The target was uL10, a protein of the large ribosomal subunit of Finegoldia magna. Its site was a largely hydrophobic surface of helices, strands and loops, dotted with lysines and an arginine.

Target sequence: MKEHVLNQKKAVVEEIKGHINDAKSMVIVDYRGLDVSEATELREKFRNENVLFKVYKNTMMNFAFKELGFEGFLDYLSGPNAVAFSMDDPIAAARIAKEFAADHENLEIKAGYLGDKFLDVEGVKKIASIPSREVLLTKMLGSFKAPVSKFVYLADAIAKSKAEGSEETESNETTETVEE

Starting minibinder, the first lead: DEDEYLEIFMIMLNILMKDLIKEGEMSEELVRGFEKHFEEVREMMEDKELFEKYYNRFKKLKEEWEAQQ

The two are predicted to dock like this:
């Protein structure tokens, strides 16, 4: 056994496991179609929101995700992948990836996790419609009276509207009741 | 569909509660708010077993916070 090579692989796996344990959500993307300018812009957007954007060998990711019970990602660990780890805002990686993909066809969202729940591509896109921390906090304090059913309906309507609208960074992260 | 959004909502509530506990911002008023919203989800959600999964996580967080008081 080549001890030096084994120790390096174990260190990478432990690093990935650390990120998995620290993250509130994760998104896997295919980013290879992006040019240097686009990739730099994407990395900057992630950095600004404390989203850790990393490329690891698929075999190392496979070991880390499998050991921690994130087996939903294993089918997506072929070909070129990057993982965005949301460390503070649980929706940040999904929101940034969705908004960036809307303007840059070469970024492809593959799958995600919110906590321990696996999300397919459509589930990742739905996260972008979830109320922000501030809105949720306001609602828990009773200052925002809209029933949960309105959030469900509004989130679905916004997801459909954004698919058409292209430039809707009206970034009002609140799920205010708009006529949709 | 509706149950999927409700599941995501409960996950977000548990993440928020965990953060509030870590930050020292949790309060009895907030606990009542979380309880009300989990009860609202309970009334709407068809998959009761799935509801209980996330409600039990909430109850564990509540117990942890109360033990710190």
């Amino acid at each position: 056994m080549k001890e030096h090579v084994l120790n390096q692989k174990k260190a990478v796996v432990e690093e990935i496991k650390g990120h998995i344990n620290d993250a509130k959500s994760m998104v896997i993307v295919d980013y290879r179609g992006l040019d240097v300018s686009e990739a730099t812009e994407l990395r900057e957007k992630f950095r600004n929101e404390n989203v850790l954007f990393k490329v690891y060998k698929n075999t190392m990711m496979n070991f880390a995700f499998k050991e921690l019970g994130f087996e939903g990602f294993l089918d997506y660990l072929s070909g070129p992948n990057a993982v965005a780890f949301s460390m503070d805002d649980p929706i940040a990686a999904a929101r940034i990836a969705k908004e960036f993909a809307a303007d840059h066809e070469n970024l492809e969202i593959k799958a995600g996790y919110l906590g321990d729940k696996f999300l397919d591509v459509e589930g990742v896109k739905k996260i972008a419609s979830i109320p922000s921390r501030e809105v949720l906090l306001t609602k828990m304090l009773g200052s925002f009276k809209a029933p949960v059913s309105k959030f469900v309906y509004l989130a679905d309507a916004i997801a459909k509207s954004k698919a058409e609208g292209s430039e809707e960074t009206e970034s009002n992260e609140t799920t205010e009741t708009v006529e949709e | 569909d509706e149950d999927e959004y409700l599941e995501i909502f409960m996950i977000m509530l548990n993440i928020l509660m965990k953060d509030l506990i870590k930050e020292g911002e949790m309060s009895e008023e907030l606990v009542r708010g979380f309880e009300k919203h989990f009860e609202e989800v309970r009334e709407m959600m068809e998959d009761k077993e799935l509801f209980e999964k996330y409600y039990n996580r909430f109850k564990k967080l509540k117990e942890e916070w109360e033990a710190q008081q």

Nothing was measured in a laboratory: every structure and outcome came from computation. Substitutions always refer to the binder, and the residues they contacted belong to the target.

## Candidate 1

The first substitution was isoleucine 11 to valine, where helix 1 rested against target Leu114 and Lys117. This variant was predicted to bind much like the current lead. Valine kept both contacts, suggesting that isoleucine's extra carbon contributed little.

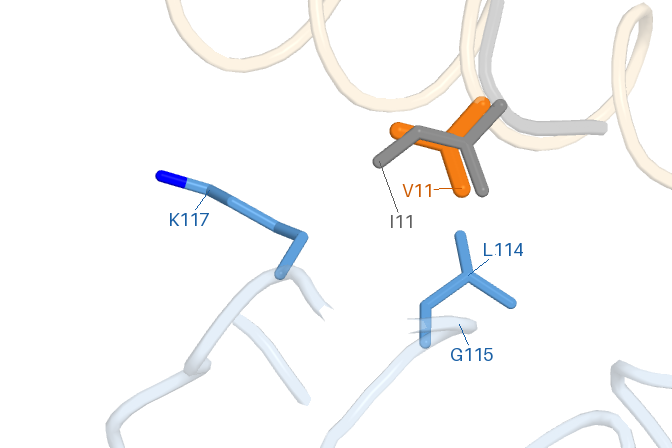
Isoleucine 11 (gray) to valine (orange), with target Leu114 and Lys117 (blue). The close-ups each come from a single predicted structure, whose polar contacts are dashed; the discussion ignores those that don't recur across predictions.

## Candidate 2

Consider tyrosine 5 to isoleucine, aspartate 19 to asparagine and leucine 20 to arginine, all in helix 1. Tyr5 had touched Lys126, Val152, Ala155 and Asp156; Asp19 had paired with Lys24, and Leu20 had met Leu137. Predicted affinity was sharply lowered. Ile5 kept only Val152 and Asp156, Asn19 lost the salt bridge, and Arg20 merely grazed Leu141. Any of these losses could have contributed.

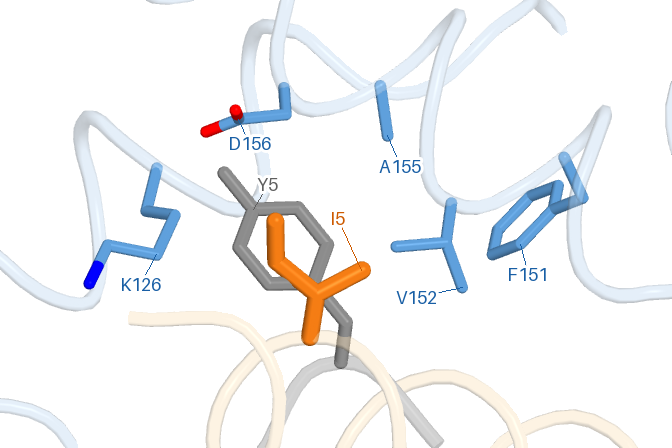
Tyrosine 5 to isoleucine, with target Lys126, Val152 and Asp156.

## Candidate 3

Phenylalanine 9 to methionine in helix 1 accompanied glutamate 29 to glutamine and glutamate 40 to phenylalanine in helix 2. Phe9 had contacted Leu136 and Val148; Glu29, Leu141; and Glu40, Val148. As a result of the substitutions, predicted affinity decreased. Gln29 hydrogen-bonded to the Leu141 backbone, but Met9 moved to Ile130 and Phe40 found no lasting partner, perhaps loosening the hold on Val148.

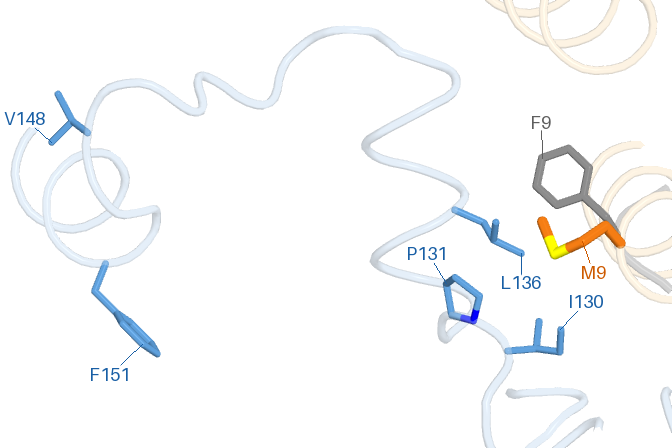
Phenylalanine 9 to methionine, with target Ile130, Leu136 and Val148.

## Candidate 4

Next came leucine 16 to arginine, glutamate 23 to glutamine and glutamate 29 to phenylalanine. In helix 1, Leu16 had lain against Arg133 and Leu136, and Glu23 had paired with Arg133; Glu29 had touched Leu141. Owing to these changes, the modelled complex weakened greatly. The binder shifted, Arg16 hydrogen-bonded to Thr138, and the other two disengaged. Repulsion from target Arg133 was one possible cause.

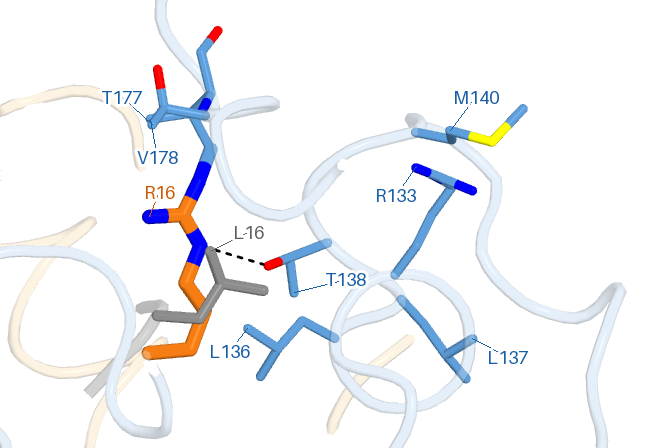
Leucine 16 to arginine, with target Arg133, Leu136 and Thr138.

## Candidate 5

This set comprised isoleucine 8 to leucine, aspartate 19 to proline and leucine 30 to tyrosine. Ile8 in helix 1 had contacted Leu114, Lys117 and Ile130; Asp19, Lys24; and Leu30 in helix 2, Leu137, Met140 and Leu141. In prediction, it badly underperformed the current lead. The binder could not be reliably placed, possibly because proline disrupted helix 1.

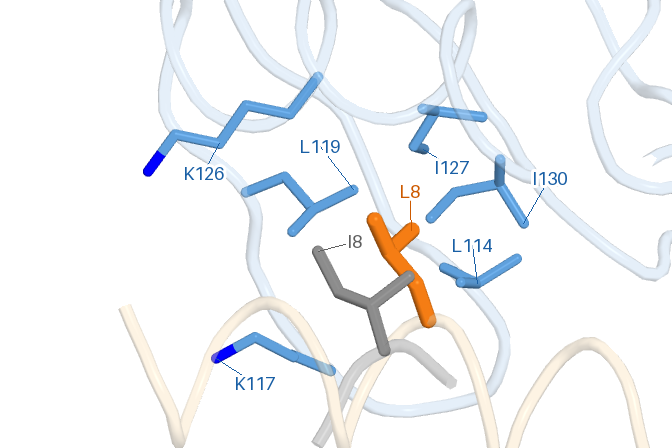
Isoleucine 8 to leucine, overlaid on the earlier pose, with target Leu114, Lys117 and Ile130.

## Candidate 6

Leucine 6 to glycine and leucine 30 to glycine joined glutamate 40 to asparagine. Leu6 had brushed Val148 and Val152, Leu30 had covered Leu137, Met140 and Leu141, and Glu40 had hydrogen-bonded to the Val148 backbone. On this prediction, the substitutions would weaken binding. The binder moved and all three positions disengaged, plausibly because glycine offers no side chain and destabilizes helices.

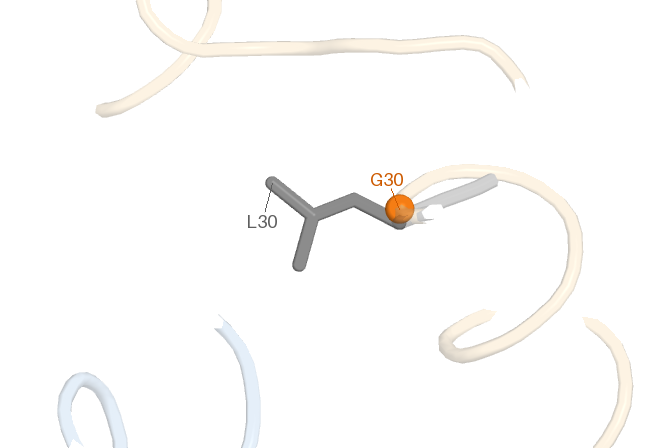
Leucine 30 to glycine, with the old binder overlaid on the new pose and no target residue near enough to draw.

## Candidate 7

Isoleucine 11 to glutamate, glutamate 23 to arginine and glutamate 40 to aspartate came together. Ile11 had touched Leu114 and Lys117; Glu23, Arg133; and Glu40, Val148. The variant's expected binding was about that of the current lead. In a shifted pose, Glu11 and Arg23 neared like charges, perhaps offset by Arg23 pairing with Asp88 and Asp40 meeting Leu154.

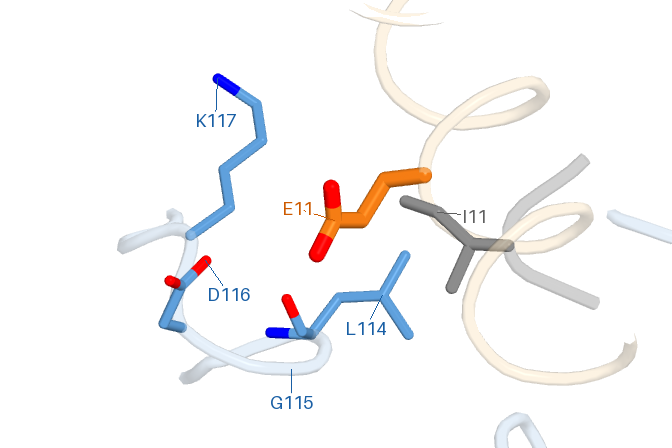
Isoleucine 11 to glutamate, with target Leu114, Asp116 and Lys117.

## Candidate 8

Consider leucine 16 to phenylalanine, beside target Arg133 and Leu136. Computed affinity was essentially neither raised nor lowered. The ring added Leu137 while binder Leu20 lost it, apparently an even trade.

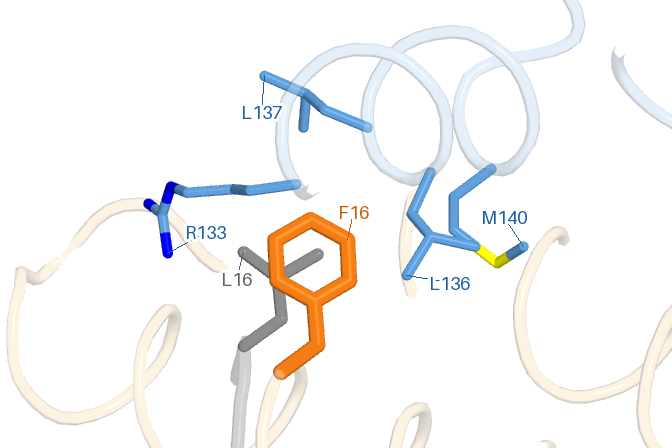
Leucine 16 to phenylalanine, with target Arg133, Leu136 and Leu137.

## Candidate 9

Glycine 33 to asparagine altered a helix 2 position that had scarcely reached Met140. As a result, predicted affinity increased, and this became the current lead. Asn33 hydrogen-bonded to the Met140 backbone, a likely source of the gain that glycine could not supply. Binder Asp19 also gained a salt bridge to Arg133.

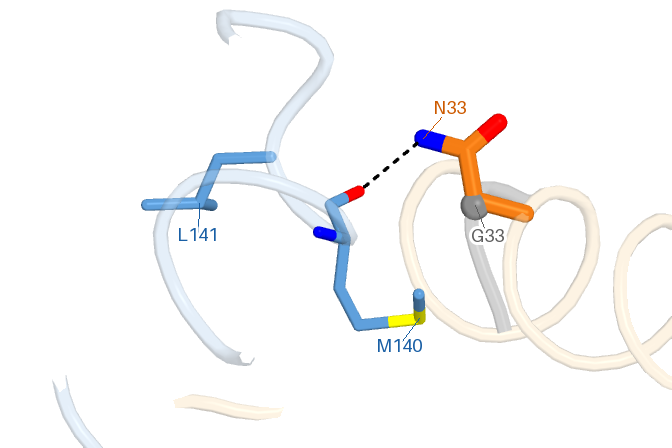
Glycine 33 to asparagine, with target Met140 and Leu141.

## Candidate 10

Isoleucine 15 to glutamine replaced a helix 1 residue lying against Lys24 and Pro90. With this change, the modelled complex stayed about as strong. A new hydrogen bond to the Lys24 backbone may have balanced the lost Pro90 contact.

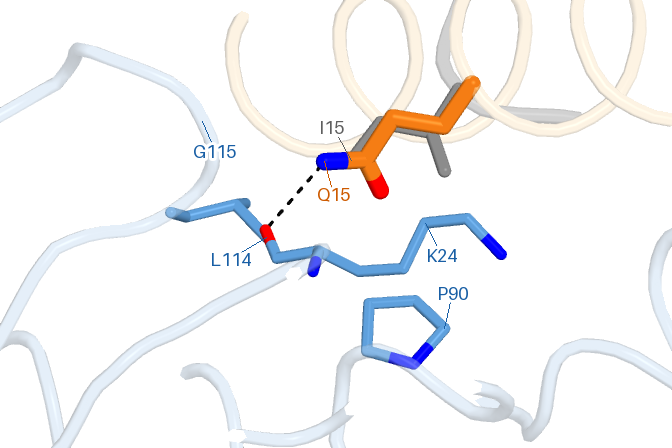
Isoleucine 15 to glutamine, with target Lys24 and Pro90.

## Candidate 11

Glutamate 29 to phenylalanine was tried alone, at a position now lacking a stable partner. Its predicted standing matched the current lead's. The ring reached Leu141, a contact that seemed to add little.

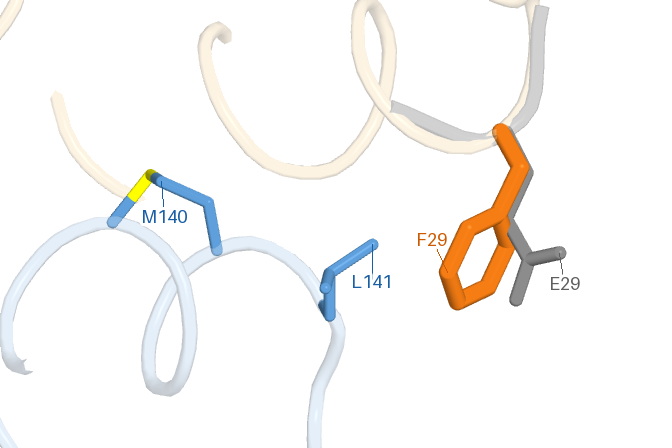
Glutamate 29 to phenylalanine, with target Met140 and Leu141.

## Candidate 12

This candidate combined glutamate 4 to proline, methionine 44 to phenylalanine and arginine 57 to lysine, one per helix. Glu4 had paired with Lys126 and Arg57 with Asp116, while Met44 had touched Val148 and Ser149. On this prediction, binding would be little different. Pro4 still touched Lys126, Phe44 kept Ser149, and Lys57 preserved its salt bridge. Proline was probably tolerated because it sat near the helix's start.

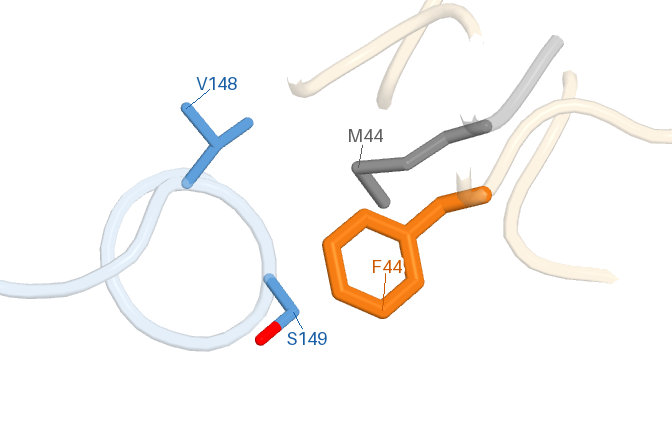
Methionine 44 to phenylalanine, with target Val148 and Ser149.

## Candidate 13

Isoleucine 8 to leucine came with phenylalanine 9 to tyrosine and, in helix 2, histidine 37 to glutamate. Ile8 had contacted Leu114, Ile127 and Ile130; Phe9, Leu136 and Val148; and His37, Lys139 and Met140. The variant was a stronger predicted binder and became the current lead. Leu8 reached Leu119 and Lys126, Tyr9 added Pro131 and Phe151, and Glu37 formed a salt bridge with Lys139. Broader packing and charge pairing may both have helped, but their shares could not be separated.

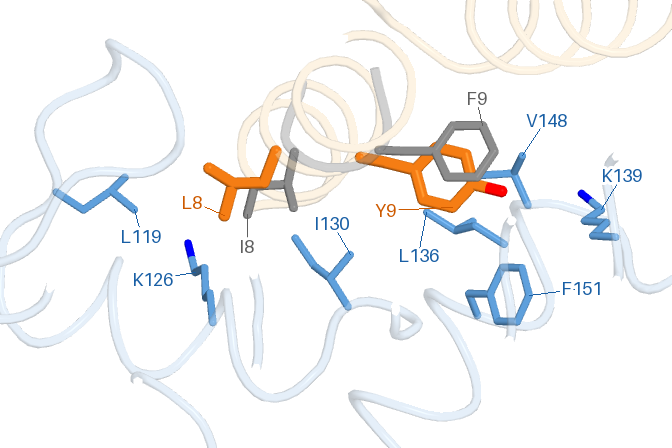
Isoleucine 8 to leucine and phenylalanine 9 to tyrosine, with target Leu119, Ile130, Leu136 and Phe151.

## Candidate 14

Consider leucine 16 to alanine, where leucine had nestled against Arg133, Leu136 and Leu137. Relative to the current lead, predicted affinity was lowered. Alanine only skimmed the two target leucines, and was probably too short to fill the space.

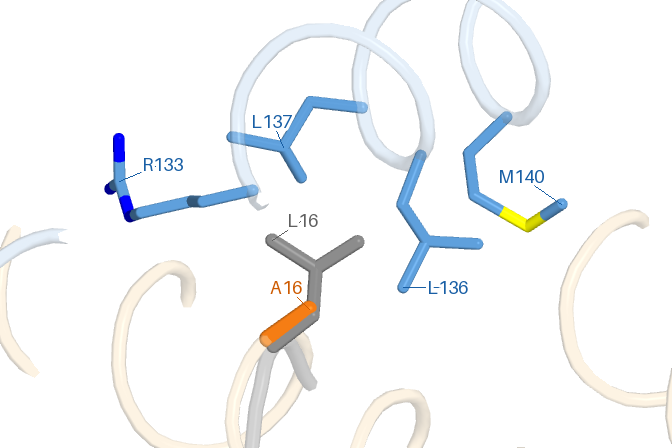
Leucine 16 to alanine, with target Arg133, Leu136 and Leu137.

## Candidate 15

Methionine 12 to alanine, leucine 30 to methionine and arginine 42 to lysine followed. Met12 in helix 1 had contacted Pro90, Ile91, Leu114, Ile130 and Leu136; Leu30, Met140 and Leu141; and Arg42 in helix 2, nothing consistently. As a result of these substitutions, computed affinity increased, and all were carried forward. Ala12 made only faint contact, Met30 kept Leu141, and Lys42 stayed free. Binder Leu8 gained Ile127 and Asn33 settled against Met140, but the contacts did not clearly explain the improvement.

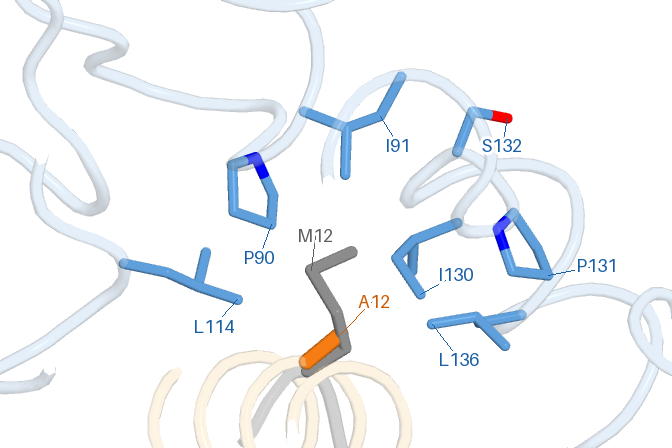
Methionine 12 to alanine, with target Pro90, Leu114, Ile130 and Leu136.

## Candidate 16

Isoleucine 11 to glutamate joined glutamate 23 to proline and glutamate 37 to isoleucine. Ile11 had touched Leu114 and Lys117, while Glu23 and Glu37 had paired with Arg133 and Lys139. Owing to these changes, the modelled complex weakened severely. No dependable pose emerged. Since Glu11 had been tolerated in candidate 7, the proline or the removal of both salt bridges seemed likelier causes.

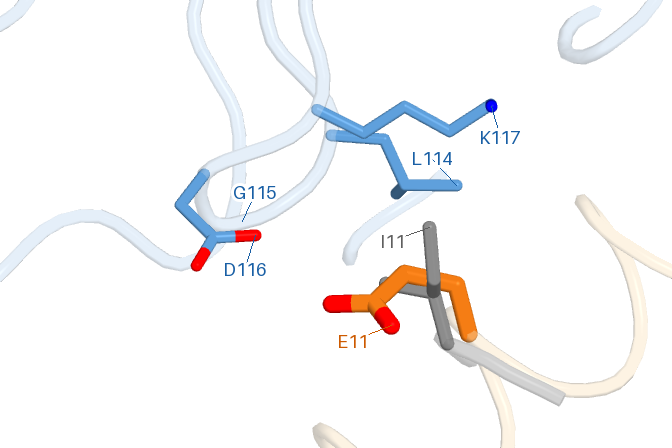
Isoleucine 11 to glutamate, with target Leu114, Asp116 and Lys117.

## Candidate 17

Leucine 16 to phenylalanine returned, with leucine now touching Arg133, Leu136 and Leu137. In prediction, it underperformed the current lead. Phe16 kept those partners, but binder Leu8 lost Lys126 and Ile130, and Leu20 lost Leu137. Unlike in candidate 8, the ring gained no partner, so its bulk may only have disturbed other packing.

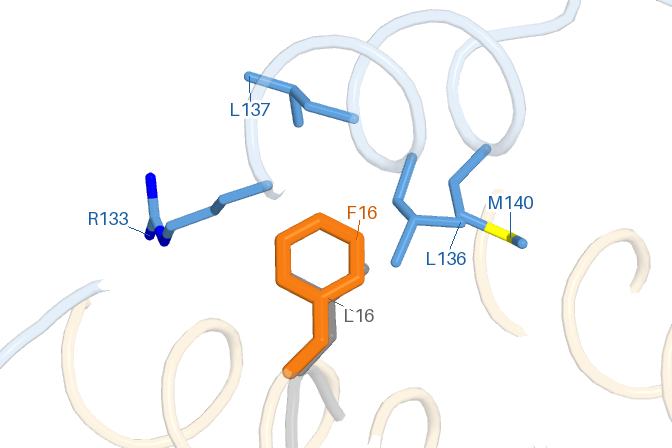
Leucine 16 to phenylalanine, with target Arg133, Leu136 and Leu137.

## The design and its interface

Candidate 15 was the overall best, with far stronger predicted binding than the start. It combined the substitutions of candidates 9, 13 and 15.

Final sequence: DEDEYLELYMIALNILMKDLIKEGEMSEEMVRNFEKEFEEVKEMMEDKELFEKYYNRFKKLKEEWEAQQ

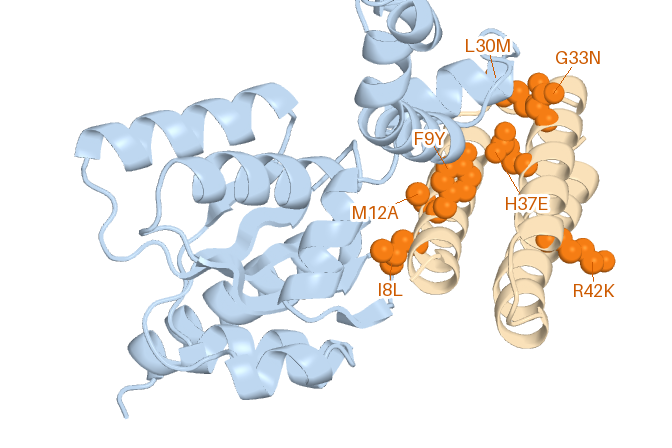
The final complex, with the target pale blue, the binder pale orange and the changed side chains as orange spheres.

The predictions favored a hydrophobic face on helix 1: Leu8, Ile11 and Ile15 around target Leu114, Tyr5 and Tyr9 along target Ser129 to Pro131, and Leu16 and Leu20 against target Leu137. Position 16 suited a medium-sized nonpolar side chain, since alanine fared worse and phenylalanine was at best neutral. Positions 11 and 15 were more forgiving, and position 12 could be small.

On helix 2, they favored Asn33 bonding to the target's Met140 backbone, the only gain traced to a single substitution, with Met30 and Phe34 covering target Leu141 and Met140. Acidic binder residues at 4, 7, 19, 23 and 37 complemented the target's lysines and Arg133, while either arginine or lysine at 57 paired with target Asp116.

The predictions disfavored sets containing proline at 19 or 23, glycine at 6 and 30, or arginine at 16 or 20, although none of those substitutions was tested alone.